Q: A tryptophan sits on a helix at this site on Ribonuclease P protein component 2, from unclassified Theionarchaea. The binder is a nanobody, numbered sequentially along its chain rather than by an antibody scheme.

Target sequence: MTKKTQREKRRYILFELVCEETFKREEIVTGIWNSCLEFLGELGASRTSLWVHEYENKKGIVSCNTRSVDEIIMCLSLVHEIENRKAHIQVKGVSGTIKGLGRCYNGFCR

Starting nanobody: DVQLVESGGGLVQPGGSLRLSCAASESIDNIYQMAWYRQGPGEQRELVAVIVGETLTVYADSVKGRFTISRDNAKNMVYLLMSNLRPEDTAVYYCNRDPLAPWGQGTQVTVSS

Folding the sequences together gives this model.
């Protein structure tokens, strides 16, 4: 572990949005936070250290502390709508680094 | 890269109030998640409050009901209004747009009688 990860170990989760509609990044960020608030409560959500890092072309990256990975995956899988429009989230990978999620052509890894 | 500068800290008595400011070097219109963190002596940095977009806010249990995070995109500012301050709120306070981004110098808040 390097010094930059020493304080709180994190996991990075690559996800793909499954939907017919186009969403703004803000809508995805808000939708993911709302799912975590609904299922974990405000205290639970705040303890995960959830952060939505990227979203472009229906793919995105979120992070959380290592102890919350299963809870965040659960919250992502429970999304069934964003802004009252149908959407689902599929987890595509989990890694201790953004590099470990792999490079992609759609700009996630730039 | 967006630079964030914290200010507004100081020495206050228990029960007092303080407003912290976070000035951004560039527009924050597209920075949808902004947060305040704090680090007390010998402690780990902890989340205090996050604002997502303009209206969704989340607070640590220790500050819920006493602190309010807000943003003013026209001024490129994020604020933390702290009320009913307690000695345990003593810390260096940092704002950030991403926990992977570099941390600023922070602003010291000291609550003591």
């Amino acid at each position: 572990m390097t010094k930059k990860t020493q304080r709180e170990k994190r996991r990075y989760i690559l996800f793909e949005l499954v939907c017919e509609e186009t969403f703004k990044r803000e809508e995805i960020v808000t939708g993911i936070w709302n799912s975590c608030l609904e299922f974990l409560g405000e205290l639970g959500a705040s303890r995960t250290s959830l952060w939505v890092h990227e979203y472009e072309n229906k793919k995105g990256i979120v992070s959380c502390n290592t102890r919350s990975v299963d809870e965040i995956i659960m919250c992502l899988s429970l999304v069934h709508e964003i802004e009252n429009r149908k959407a689902h989230i599929q987890v595509k990978g989990v890694s201790g680094t953004i590099k470990g999620l792999g490079r992609c052509y759609n700009g996630f890894c730039r | 890269d967006v630079q964030l500068v914290e200010s507004g800290g100081g020495l206050v008595q228990p029960g007092g109030s303080l407003r912290l400011s976070c000035a951004a070097s560039e527009s924050i219109d597209n920075i949808y998640q902004m947060a305040w963190y704090r680090q007390g002596p010998g402690e780990q940095r902890e989340l205090v409050a996050v604002i997502v977009g303009e209206t969704l806010t989340v607070y640590a249990d220790s500050v819920k009901g006493r602190f309010t995070i807000s943003r003013d995109n026209a001024k490129n500012m994020v604020y933390l209004l702290m009320s009913n301050l307690r000695p345990e709120d003593t810390a260096v306070y940092y704002c950030n747009r991403d926990p992977l981004a570099p941390w600023g110098q922070g602003t010291q808040v000291t609550v003591s009688s």

How do they meet?

A: All structures here, and all verdicts on whether an edit helps or hurts binding, are computed rather than measured. That tryptophan, the target's Trp33, touches the binder's CDR1 and CDR2. CDR3 lies against the target's strand residues Tyr12, Trp51 and His53, while framework Lys64 forms a salt bridge with target Glu42.

Q: The starting design is the template, meaning the best so far. What does V58P do in CDR2?

A: It is expected to reduce affinity. The binder's Val58 packs against target Trp33, Leu37 and Glu42, but with proline no reliable pose emerges. Proline lacks a backbone NH and may distort this stretch.

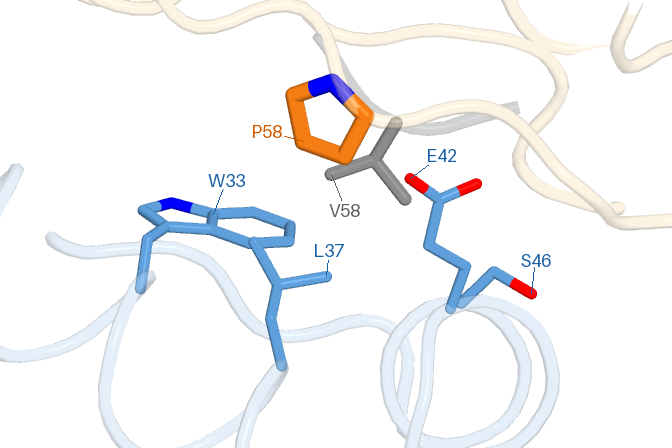
V58P near target Trp33, Leu37, Glu42 and Ser46, with the old side chain gray, the new one orange and target residues blue. Throughout, dashed lines are the polar contacts of just the one model drawn; the text follows the consensus of the predictions, so the two can differ.

Q: And V52Y, also in CDR2?

A: The variant is predicted to bind far more weakly. The binder's Val52 rests on target Val29 and Trp33. Tyrosine leaves the placement uncertain, perhaps because its ring needs more room than this spot offers.

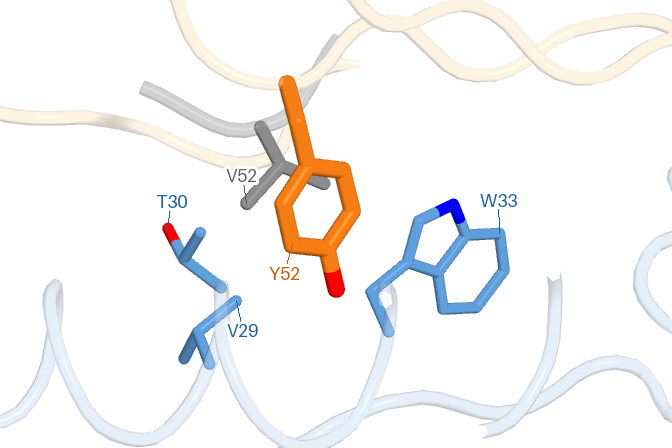
V52Y beside target Val29, Thr30 and Trp33.

Q: What about D29S in CDR1?

A: This edit is expected to enhance affinity and enters the template. Neither residue holds a steady target contact, so the effect is probably indirect. The binder's Tyr32 leaves target Arg25, packs on Val29 and hydrogen-bonds to Thr30.

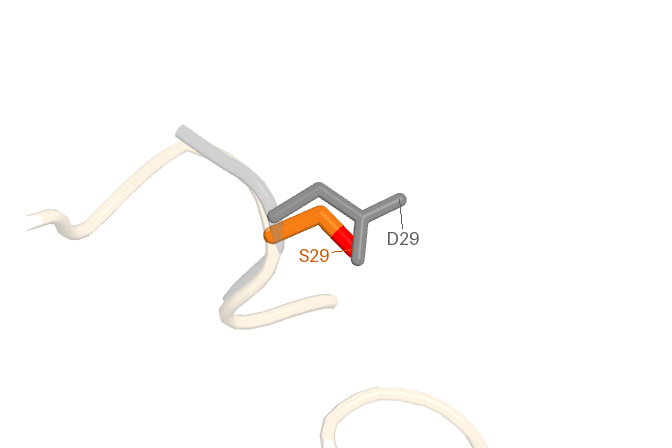
D29S, with no target residue close enough to draw.

Q: How does P99E fare in CDR3?

A: It is predicted to bind more tightly, and the template takes it up. Proline packs on target Trp51 and His53, whereas glutamate reaches target Arg10 and forms a salt bridge. Pairing those charges plausibly outweighs the lost packing.

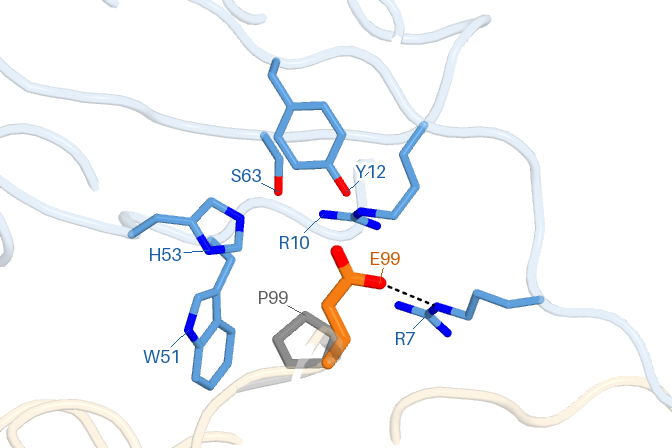
P99E among target Arg10, Tyr12, Trp51 and His53.

Q: What follows from E54K in CDR2?

A: It is expected to reduce affinity sharply. Neither side chain touches the target consistently, though the backbone hydrogen bond from binder Arg97 to target Trp51 disappears. The contacts don't explain so large an effect.

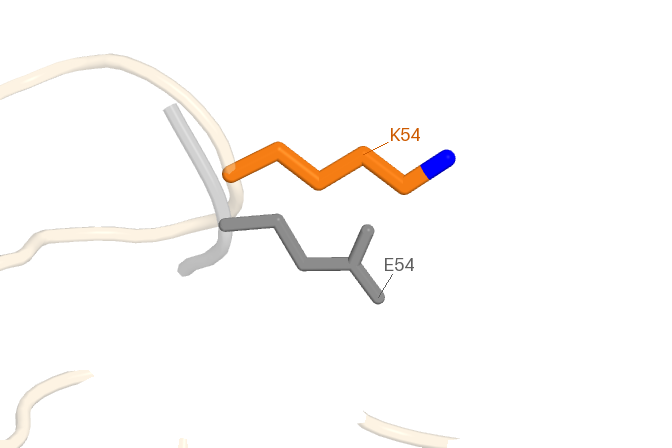
E54K, with no target residue in drawing range.

Q: What of Q33L+V50F+R97M, one edit in each CDR?

A: Binding is predicted to be much weaker. In the template, Gln33 hydrogen-bonds to target Trp33 and the backbone of target Val52. The binder's Val50 packs on both target tryptophans, and its Arg97 backbone bonds to Trp51. The variant has no dependable pose. Lost polar contacts or crowding could be responsible, but no single edit can be blamed.

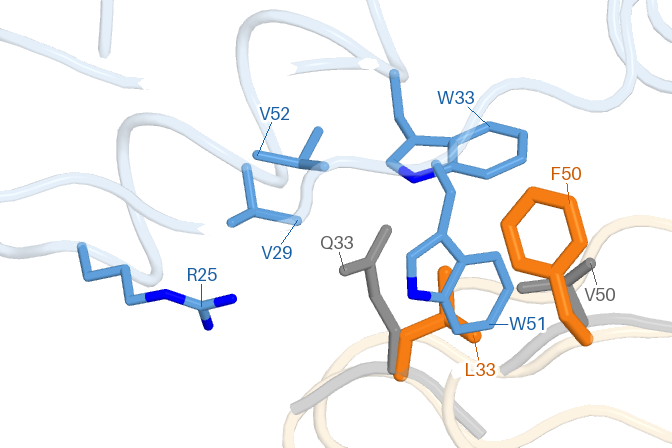
Q33L and V50F, laid onto the earlier pose, near target Val29, Trp33, Trp51 and Val52.

Q: And L56I in CDR2?

A: The edit is expected to enhance affinity, so it joins the template. Leucine packs on target Trp33 and Leu37, while isoleucine only grazes those two, Thr30 and Asn34. These lighter contacts offer no clear reason for the gain.

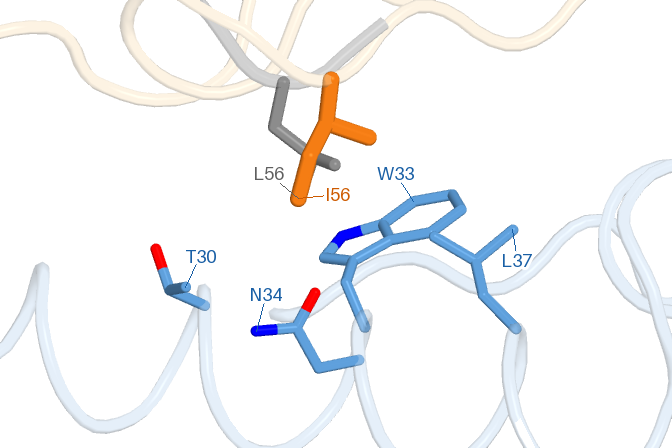
L56I facing target Thr30, Trp33, Asn34 and Leu37.

Q: What happens with E54K+I56L+A101N?

A: This combination is predicted to bind far more weakly. The binder's Glu54 and CDR3 Ala101 have no steady target contacts to lose, and Ile56 only light ones, yet the pose becomes unreliable. E54K is a suspect given its earlier result, but this round doesn't isolate it.

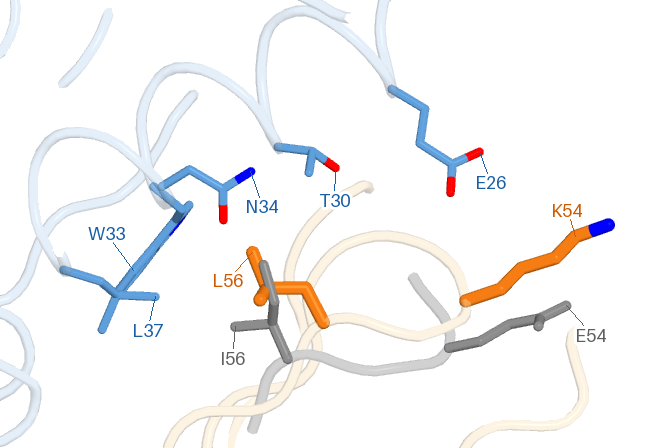
I56L and E54K near target Glu26, Thr30, Trp33, Asn34 and Leu37.

Q: And E54K alone, on the template carrying Ile56?

A: Again it is expected to reduce affinity, with no steady contact from either residue. The binder's Gln33 shifts from packing on target Val29 and Val52 to packing on Trp33 and bonding to the Leu50 backbone. Binder Val50 loses target Trp51, while binder Tyr37 gains a hydrogen bond to it. The charge reversal may act indirectly.

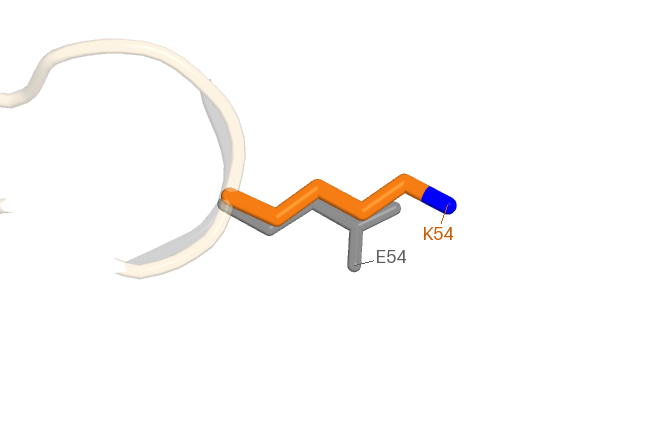
E54K, with no target residue near enough to show.

Q: What does V50I do in CDR2?

A: Weaker binding is predicted. Isoleucine packs on target Trp33 and Trp51 just as valine does, and binder Glu99 even adds a hydrogen bond to target Ser63. The extra methylene may fit poorly, though the contacts don't show it.

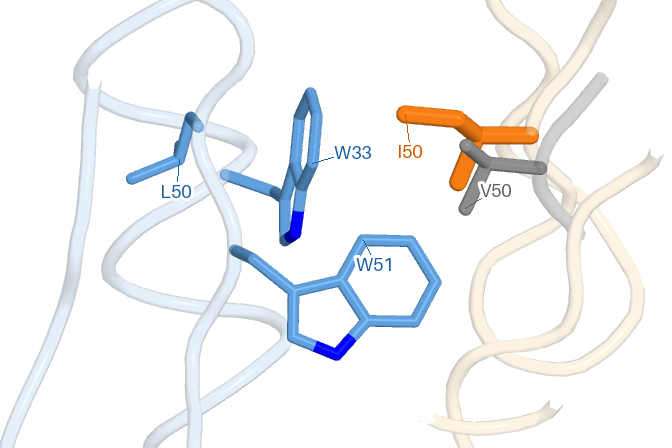
V50I beside target Trp33, Leu50 and Trp51.

Q: How about D98V in CDR3?

A: It is expected to reduce affinity greatly. The binder's Asp98 hydrogen-bonds to target His53, which a valine side chain cannot do, and the variant finds no convincing pose. That bond may help anchor the loop.

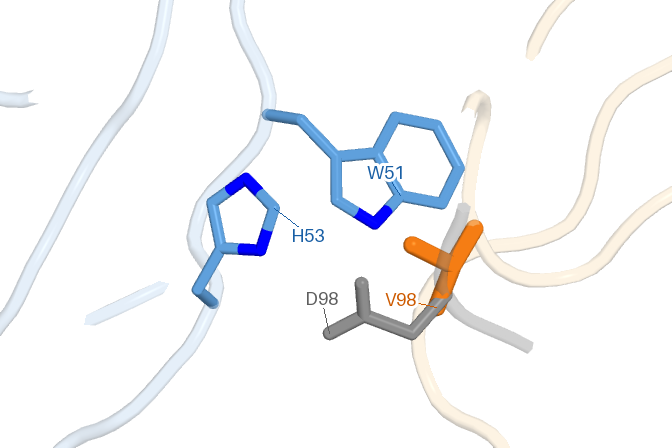
D98V next to target Trp51 and His53.

Q: What comes of Q33R+A35V+V52L, across CDR1 and CDR2?

A: The variant is predicted to bind much more weakly, and it docks differently. Binder Arg33 bonds to the backbone of target Ser46 and Thr48, instead of the Val52 backbone that glutamine reaches. Binder Val35 loses alanine's contact with target Trp51, and binder Leu52 keeps Trp33 while adding Ala45 and Ser46. Every edit adds bulk, which may displace the nanobody, but their shares can't be separated.

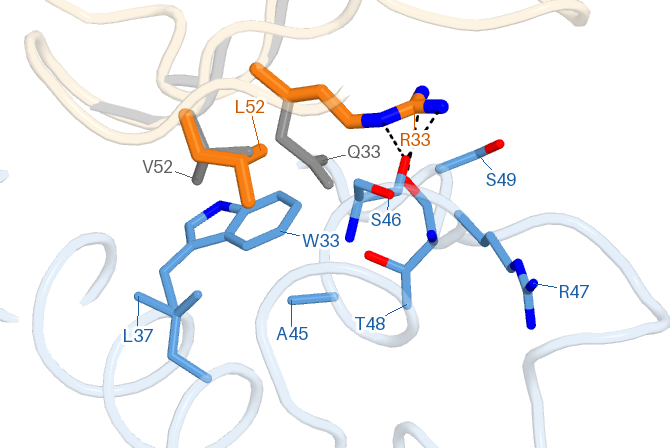
Q33R and V52L, with the old binder laid onto the new pose, near target Trp33, Ala45, Ser46 and Thr48.

Q: And V52F by itself?

A: A large drop in affinity is expected. Valine packs on target Trp33, while phenylalanine also reaches Leu37, Glu42, Ala45 and Ser46, but in a different pose. As with tyrosine, the ring seems too big for the original fit.

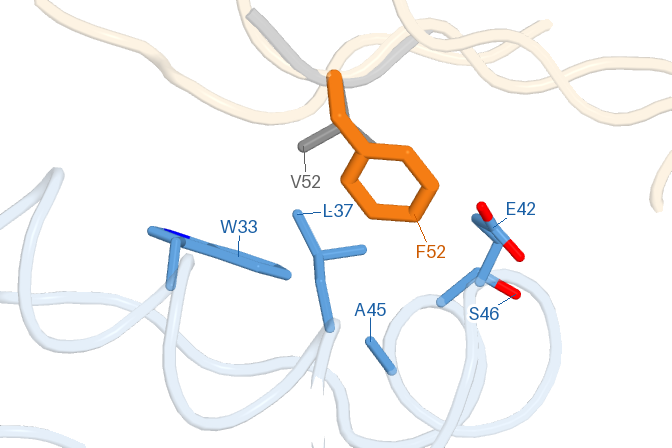
V52F, with the old binder laid onto the new pose, among target Trp33, Leu37, Glu42, Ala45 and Ser46.

Q: What does E99L do in CDR3?

A: It is predicted to bind more weakly. Leucine packs on target Trp51 but gives up glutamate's salt bridge with Arg10 and hydrogen bond to Tyr12. Binder Asp98 also loses its bond to target His53. Hydrophobic packing appears a poor substitute here.

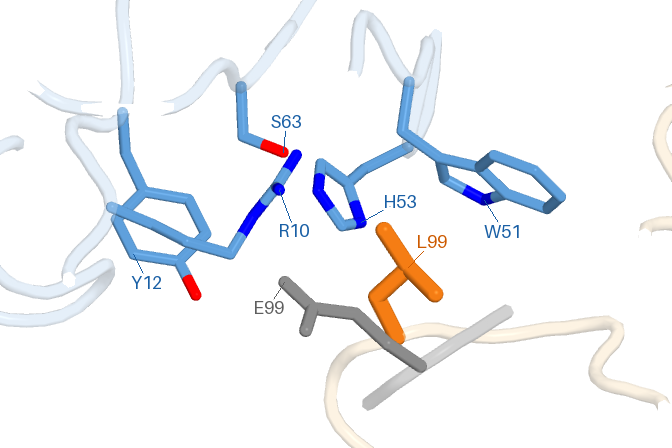
E99L among target Arg10, Tyr12, Trp51 and His53.

Q: How does I31S+I56L+A101N turn out?

A: Together they are expected to enhance affinity, and all are carried forward. In CDR1, Ser31 packs on target Arg25 and hydrogen-bonds to it through the binder's backbone, where isoleucine has no steady contact. The restored Leu56 packs on target Leu37, and Asn101 stays out of steady contact. Binder Asn30 now meets target Glu26, while binder Tyr32 trades Glu26, Val29 and Thr30 for Arg25. The CDR1 rearrangement may help, but the credit belongs to the set.

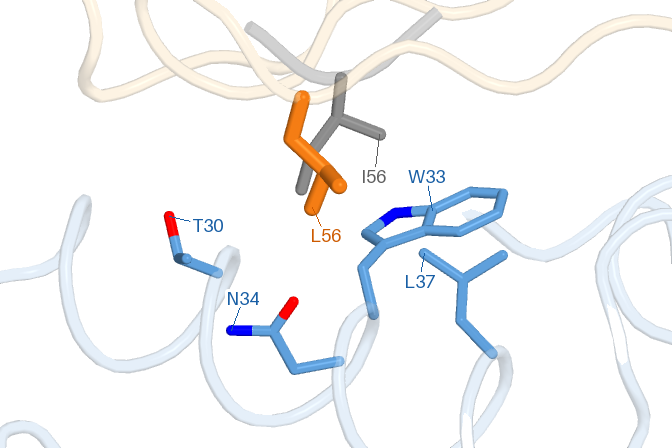
I56L facing target Thr30, Trp33, Asn34 and Leu37.

Q: What about V52A+R97K+L100E?

A: Far weaker binding is predicted, without a trustworthy pose. The template's Val52 packs on target Val29, Thr30 and Trp33, its Arg97 brushes Trp51, and its Leu100 lies against Tyr12, His53 and Ile98. Shrinking one hydrophobic contact and charging another could both cost, though neither is tested alone.

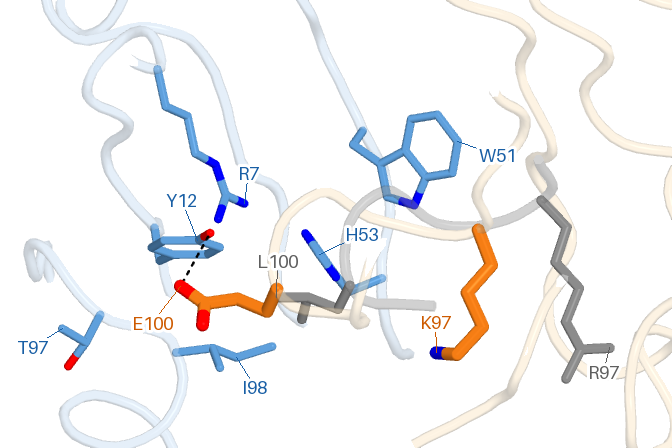
L100E and R97K near target Tyr12, Trp51, His53 and Ile98.

Q: And going back with E99P?

A: The reversal is expected to reduce affinity markedly. Proline packs on target Trp51 and His53 but loses glutamate's links to Arg10 and Tyr12. Binder Tyr37 also loses hydrogen bonds to target Ser49 and Trp51. Bonds regained by binder Gln33 and Arg97 apparently don't compensate.

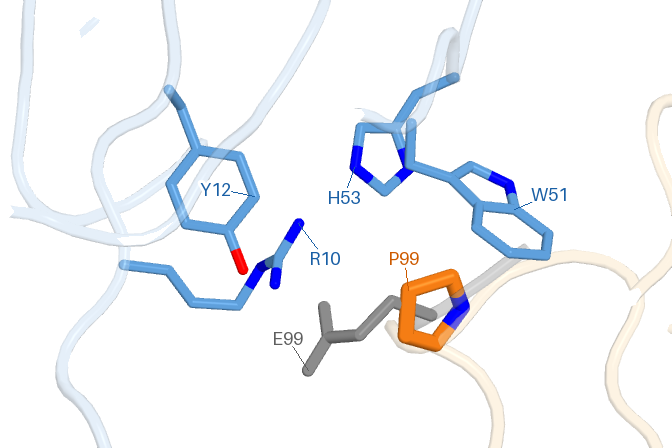
E99P among target Arg10, Tyr12, Trp51 and His53.

Q: What does Y59T do in CDR2?

A: Predicted affinity is essentially unchanged, and the template keeps tyrosine. Both residues hydrogen-bond to target Glu42 through their own backbone, which probably explains why the side chain matters little.

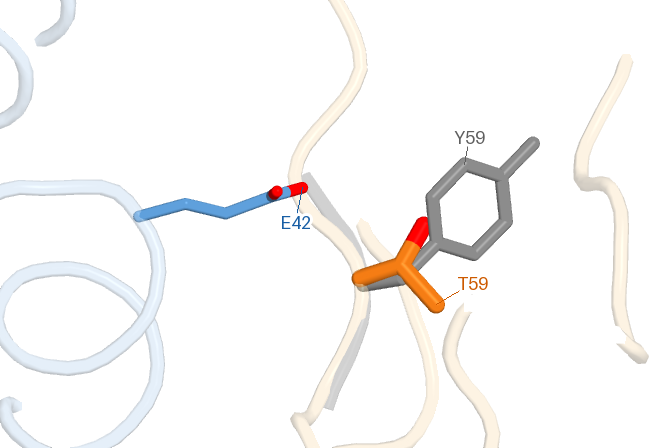
Y59T beside target Glu42.

Q: Which design is best overall?

A: The one carrying D29S+I31S+P99E+A101N, with position 56 back at leucine. It is predicted to bind far more tightly than the start, and its modelled interface is confident.

Its sequence: DVQLVESGGGLVQPGGSLRLSCAASESISNSYQMAWYRQGPGEQRELVAVIVGETLTVYADSVKGRFTISRDNAKNMVYLLMSNLRPEDTAVYYCNRDELNPWGQGTQVTVSS

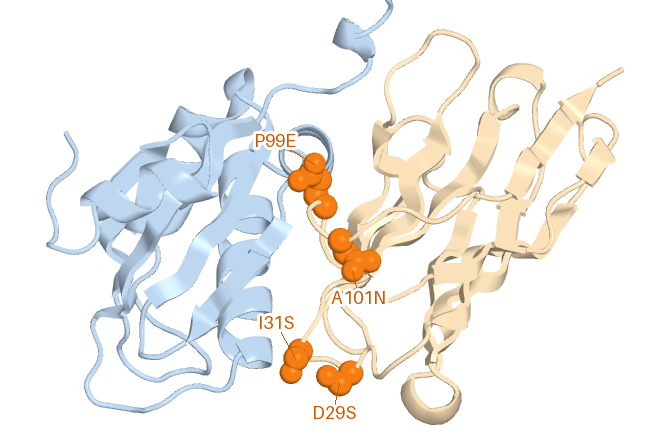
The final complex, with the target pale blue, the binder pale orange and side chains that differ from the start as orange spheres.

Q: So what does this target want from a binder?

A: Around target Trp33 and Leu37, the predictions favor compact hydrophobic side chains: valine at binder positions 50, 52 and 58, with leucine or isoleucine at 56. By the target's strands they favor polar partners, with binder Glu99 meeting Arg10 and Tyr12, and binder Asp98 meeting His53.

The best model also uses the binder's Gln33 and Tyr37 for hydrogen bonds around the tryptophans, Leu100 for packing and Lys64 for its salt bridge, though none is tested alone. Serine is favored at binder position 29, and at 31 as part of a set, while 59 tolerates threonine.

On the binder, the predictions argue against aromatic rings at 52, extra bulk at 50, proline at 58, lysine at 54, and nonpolar replacements for the acids at 98 and 99.